The target is a DUF779 domain-containing protein from Vulcanisaeta, possibly just one domain of it.

Target sequence: MLNVSVEFGDDVKELIKNMKEKYGDIIIILGHGCCSPTEPQIYRASDFIVGSDYVEVGRVDDVPFYIERNLAESYNGWVLTLRVEPLNGAVDDSFSLDVLEGVRLRLGFKAMKVSLSKNLSMKLPQ

Starting binder sequence: PEWREVPARIEVDEDNIITVYEVVDGVDRIVGHDLPIDAKGYRPRVFVALDPEEDTFSVLLELIPQ

Predicted starting complex, target first:
Amino acid sequence: MLNVSVEFGDDVKELIKNMKEKYGDIIIILGHGCCSPTEPQIYRASDFIVGSDYVEVGRVDDVPFYIERNLAESYNGWVLTLRVEPLNGAVDDSFSLDVLEGVRLRLGFKAMKVSLSKNLSMKLPQ
Amino acid sequence: PEWREVPARIEVDEDNIITVYEVVDGVDRIVGHDLPIDAKGYRPRVFVALDPEEDTFSVLLELIPQ
């Protein structure tokens, strides 16, 4: 069973609200076919056909976040996080709409519970 | 929660499964393993947030493409 959830940062919620006003209907998408498995893109909804190869894992208001099915299976069991990161002079040739706003979405991976390293609180010998 | 970035290093095994370490006072502490992606070509950033009411913490990993 697929168990992937997404936490959207407040900065992402504000960005998406503003971009929906500027560009109309938009989607957030992540997959190997268009881009990197770690770099979400924002497209106009009319510019991308979401087929059965994609699954919705979350949404901000009416803006869905789709992930390629095989990639979502790889991320199963993780909480995905999104935040806004400024480009700061980096050149990005992608067609992602957030690049036009001078930013990108940054994907993170959060553990759902406590630290995985429970029984190795050891000091390395000198 | 209040996330703070910590120093980290990463190891990738033969099956492309990564282990992420935080270094605290000269002691490596495993903060993540069994990550589901091929981590080659990425720079890790690791953040922690302490739960002040529990004796636990959460870990957030970002993988920055090169």

All structures and binding outcomes here came from computational prediction, and none was measured.

## Mutant 1: I64S

I64, on the binder's last strand, packed against target R106. With serine there, predicted binding was reduced, and the binder could not be placed with confidence. Serine is probably too small and polar to cover the arginine's aliphatic stem.

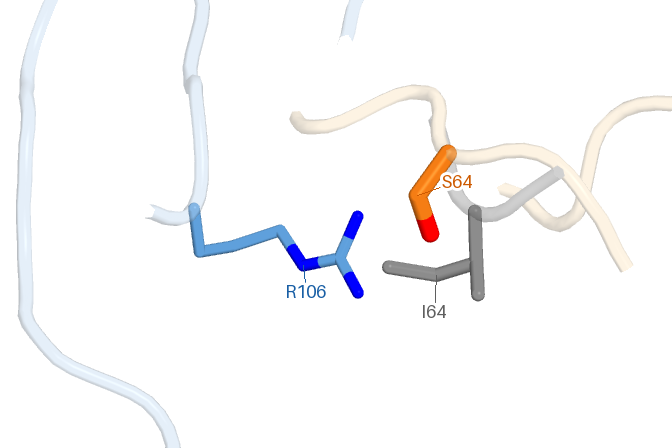
I64S overlaid on the earlier pose beside target R106, with the old side chain gray, the new one orange and target residues blue. Throughout, dashed lines are the polar contacts of just the one model drawn; the description keeps to bonds found in a majority of the models.

## Mutant 2: E62D

On the same strand, E62 formed a salt bridge with target R83 and lay against R106. Predicted affinity fell sharply, and no reliable pose emerged. Aspartate keeps the charge but is one methylene shorter, suggesting that reach matters here.

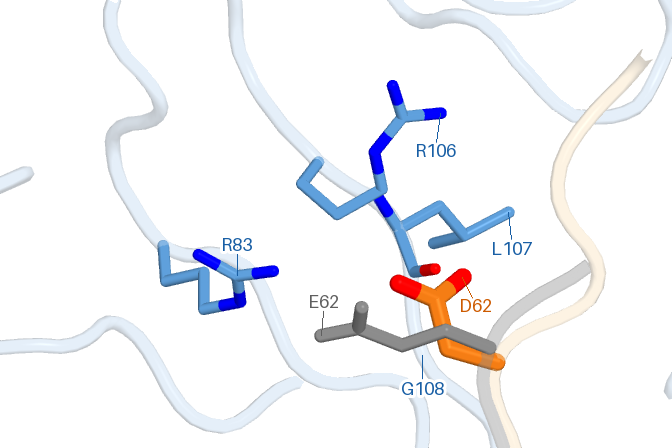
E62D overlaid on the earlier pose, near target R83 and R106.

## Mutant 3: L63E

Binder L63 rested on target F109. The glutamate mutant came out behind in the prediction, its placement uncertain. A carboxylate is probably a poor substitute for leucine against an aromatic ring.

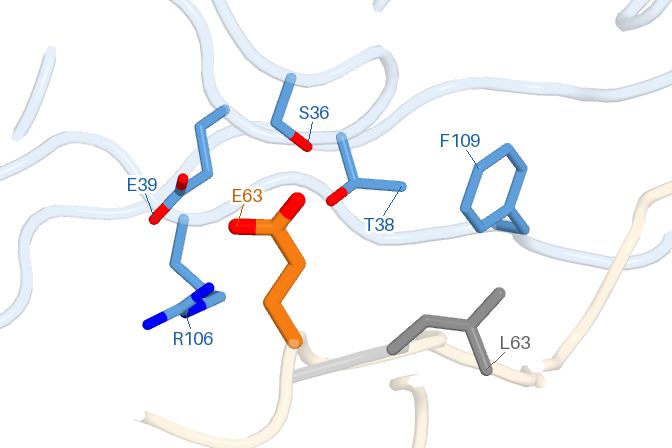
L63E overlaid on the earlier pose, near target T38, E39 and F109.

## Mutant 4: G32Q + H33F + D34Q

At the end of the binder's third strand, G32 had no lasting target contact, while H33 and the loop residue D34 only grazed target W78. Predicted binding improved, and all three edits were kept. Q32 made a backbone hydrogen bond with target M122, F33 packed on A111 and M122, and Q34 brushed L124. The added hydrophobic packing may have helped, but no edit can be credited individually.

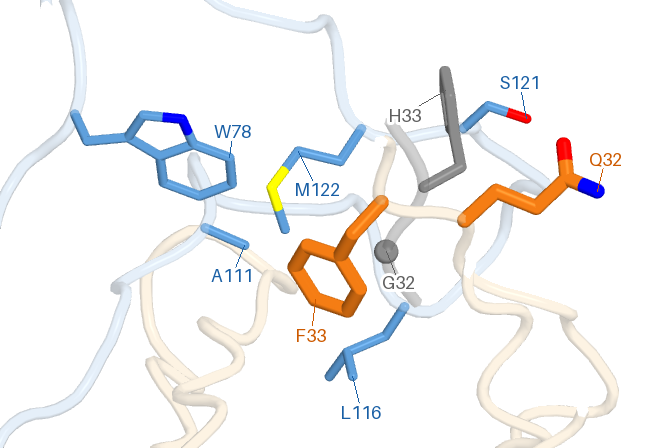
H33F and G32Q near target W78, A111 and M122.

## Mutant 5: R29Y

R29, on the third strand, just brushed target N119 and L120. Predicted affinity rose, making this the best design so far. Y29 packed against target L116 and hydrogen-bonded to its backbone, a double role that suits a ring bearing a hydroxyl and may explain the gain. Elsewhere, binder W3 picked up target T81.

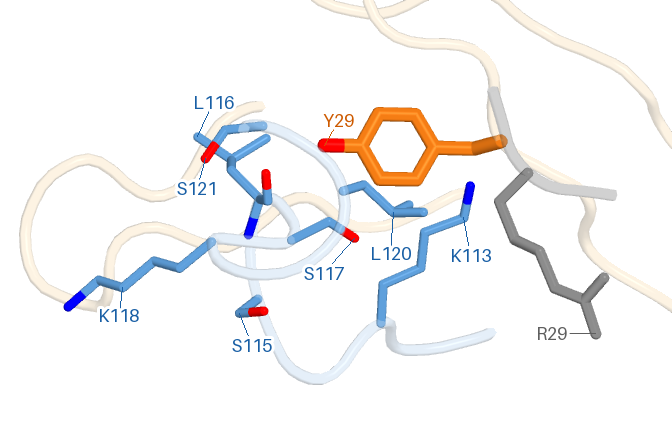
R29Y near target L116 and L120.

## Mutant 6: W3F

W3, in the binder's N-terminal loop, lay across target T81 and K110. Phenylalanine greatly reduced predicted binding. It lost T81 and hardly reached K110, while binder L35 came away from target W78 and F109. In this pose, the larger indole seemed necessary to span the gap.

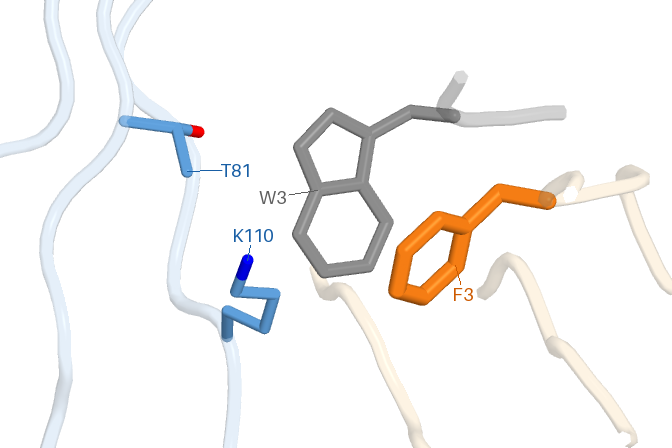
W3F beside target T81 and K110.

## Mutant 7: L61M

L61, in the last strand, paired with target F109 through a backbone hydrogen bond. Methionine came out behind in the prediction. It kept that bond and added packing on F109, but binder W3 and L35 lost contacts. The flexible side chain may have disturbed the surrounding fit, though its own contacts do not explain the loss.

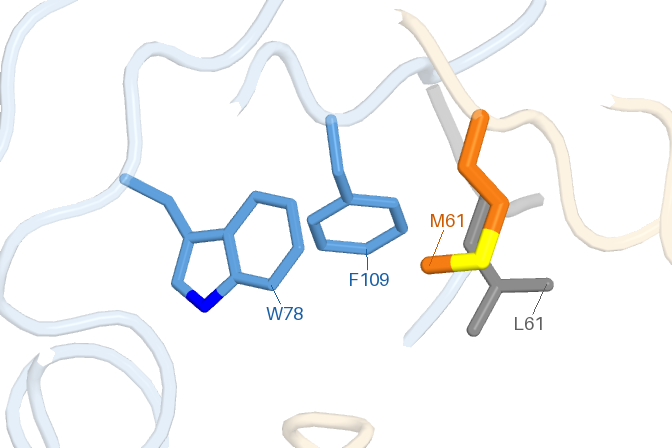
L61M beside target W78 and F109.

## Mutant 8: F47Y + L60T

F47, on the binder's fourth strand, leaned on target R83, and L60 on the last strand covered T81, G108, F109 and K110. Predicted affinity dropped steeply. Y47 added a hydrogen bond to R83, but T60 retained only T81 and G108. Shrinking the leucine is the likelier cause, although neither edit was tested alone.

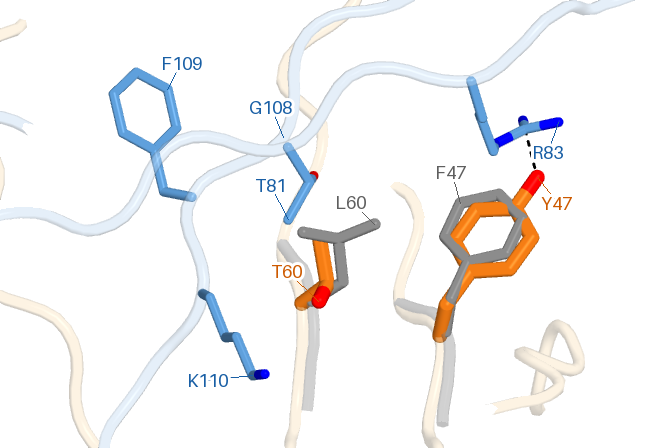
L60T and F47Y near target T81, R83, G108, F109 and K110.

## Mutant 9: I30L + E62Y

Binder I30 had no regular partner on the target, while E62 engaged R83 and R106. The pair finished far behind in the prediction. L30 skimmed target L120, and Y62 hydrogen-bonded to T81 and packed on R83, R106, L107 and G108. However, the salt bridge was gone, as was binder Y29's hydrogen bond. The bulky ring may have won its contacts at the expense of the wider fit.

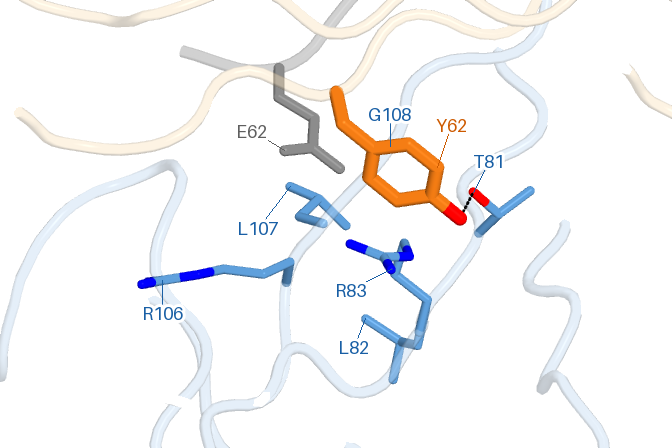
E62Y among target T81, R83, R106 and G108.

## Mutant 10: T56D + L61W

Binder T56 packed on target V114 and S115, and L61 held its backbone bond to F109. Predicted binding was essentially unchanged, so neither edit was kept. The binder docked differently: D56 retained only S115, while W61 paired with the backbone of A111 and packed on A111, M112, K113, M122 and L124. Tryptophan was apparently accommodated by a change of strand register.

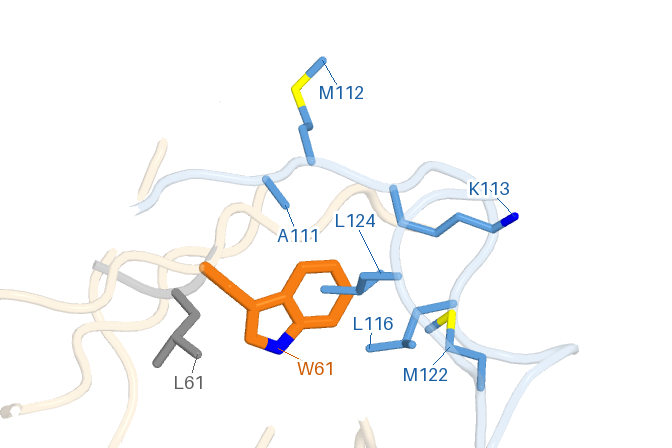
L61W near target A111, M112, M122 and L124, with the old binder overlaid on the new pose.

## Mutant 11: E22Q + F47R + E62D

E22, on the binder's second strand, made no consistent target contact, F47 rested on target R83, and E62 touched R83 and R106. Predicted affinity fell heavily, leaving no dependable pose. E62D had done similar damage alone and may suffice as an explanation, though R47 could also have repelled R83.

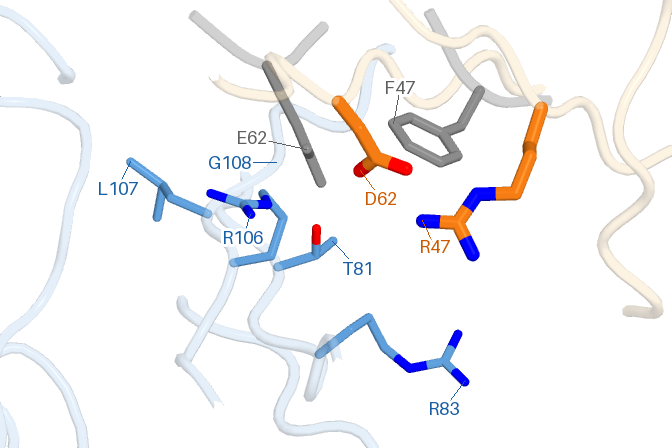
E62D and F47R near target R83 and R106.

## Mutant 12: I30V + F33E + Q34M

Binder I30 lacked a steady contact, F33 packed on target W78 and A111, and Q34 grazed W78. Predicted binding was reduced. V30 still had no partner, M34 brushed S74, and E33 kept W78 while gaining a salt bridge to K113. The pose shifted, costing binder W3 its packing and Y29 its hydrogen bond, which the new charge pair apparently could not offset.

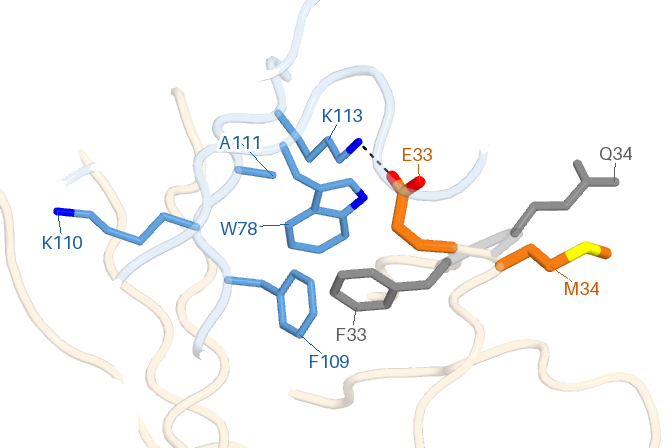
F33E and Q34M near target W78, A111 and K113.

## Mutant 13: L35P

L35, in the loop after the binder's third strand, packed on target W78 and F109. Proline came out ahead in the prediction and joined the best design so far. P35 itself scarcely touched W78, but the pose moved: binder V31 gained target M112 and V114, F33 gained M112, and W3 left T81 and K110. Proline restricts the backbone, so the benefit may have come from loop shape.

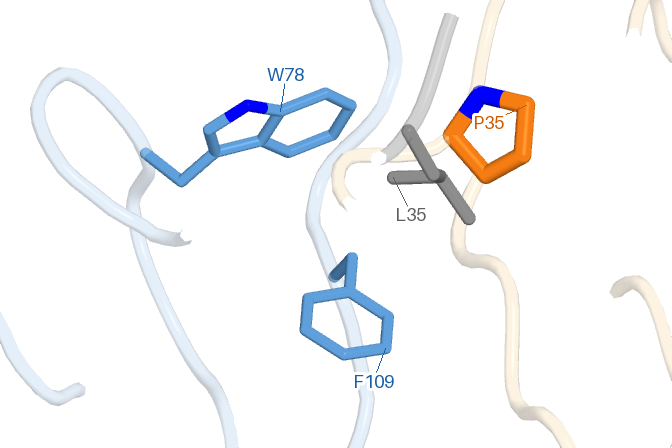
L35P beside target W78 and F109.

## Mutant 14: V23T + V24I

On the binder's second strand, V23 had no stable target contact and V24 touched target L116. Predicted affinity stayed about level, and the edits were dropped. Neither new residue held a contact, and the pose shifted, with gains and losses elsewhere. These positions seem peripheral.

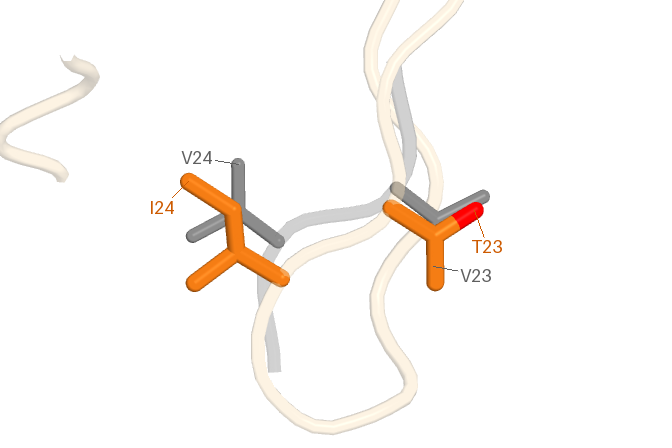
V24I and V23T, with the old binder overlaid on the new pose and no target residue close enough to draw.

## Mutant 15: W3F + E62K

By now binder W3 had no persistent target contact, while E62 still formed its salt bridge with target R83. Predicted binding improved, and both edits were carried forward. In a shifted pose, F3 packed on target K110 and M112, K62 lay along R106, and binder F57 and S58 gained hydrogen bonds to the backbone of K113.

The salt bridge was thus dispensable, and lysine's long stem may suit R106 despite the like charge. W3F probably fared differently this time because the tryptophan had no contacts left to lose, though the two edits' contributions cannot be separated.

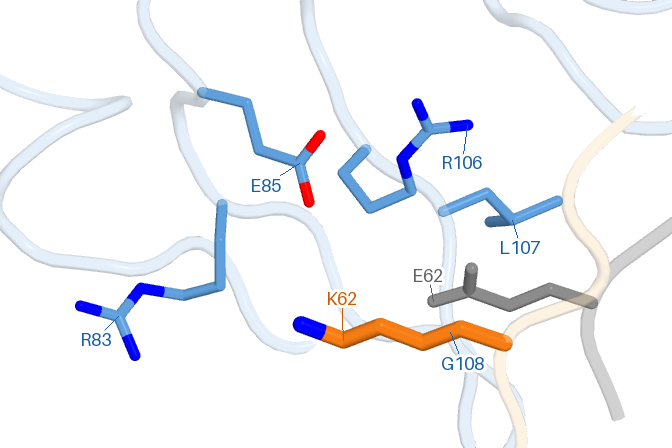
E62K near target R83, E85 and R106.

## Mutant 16: L61W

Binder L61 now both packed on target F109 and hydrogen-bonded to its backbone. Tryptophan greatly reduced predicted binding, and the model found no convincing placement. The indole is probably too bulky for this register, consistent with the altered docking when it accompanied T56D.

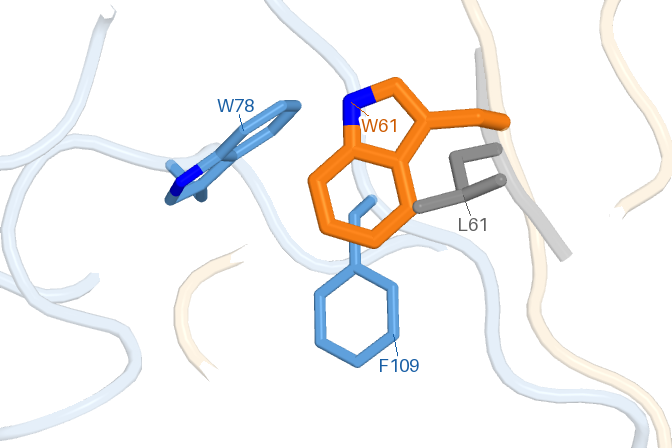
L61W overlaid on the earlier pose, beside target W78 and F109.

## Mutant 17: D55G + K62E

D55, at the start of the binder's last strand, packed on target L116 and bonded to its backbone, while K62 lay on R106. Predicted affinity fell. The pose shifted, with G55 bonding to the backbone of S117 and E62 packing on K110 without regaining its salt bridge. Glycine may have loosened the strand pairing, but the reversal at 62 could also be responsible.

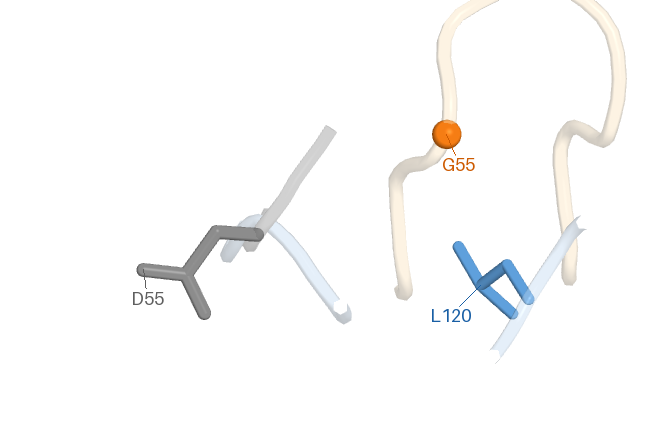
D55G near target L120, with the old binder overlaid on the new pose.

## What this target wants

Mutant 15 was the best overall, far ahead of the start in the prediction and with a confidently modelled interface. It carried W3F + R29Y + G32Q + H33F + D34Q + L35P + E62K.

Final sequence: PEFREVPARIEVDEDNIITVYEVVDGVDYIVQFQPPIDAKGYRPRVFVALDPEEDTFSVLLKLIPQ

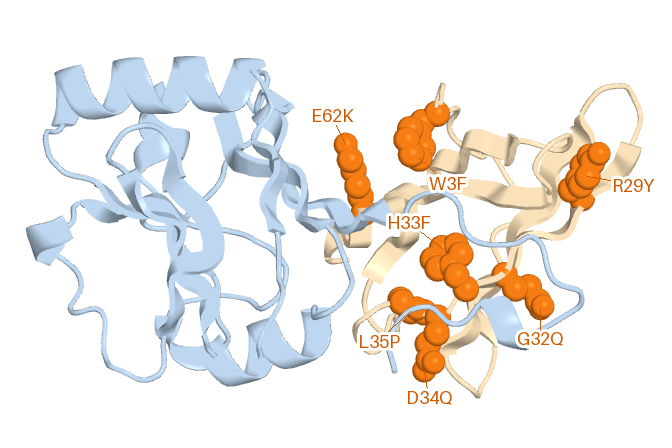
The final complex, with the target pale blue, the binder pale orange and side chains that differ from the start as orange spheres.

The predictions favor a binder whose last strand pairs with the target's backbone, using D55, F57, V59 and L61 along the stretch from target L116 to F109. On that strand, they favor leucine at 60 over target G108 and K110, leucines at 61 and 63 against F109, and isoleucine at 64 on R106. Position 62 appears to suit a long, flexible side chain of either charge.

Around the strand, the favored binder sets F33 and P36 against target W78, I37 against Y75, Y42 against T38, and R45 opposite E85. It has proline at 35 and an aromatic at 3 whose best size depends on the pose. Y29 helped when introduced, though it held no steady contact in the final complex.

The predictions argue against small polar residues at 60 and 64, glutamate at 63, methionine or tryptophan at 61, and aspartate or probably tyrosine at 62. Extra contacts at an edited residue often failed to improve predicted binding when the surrounding fit was disturbed.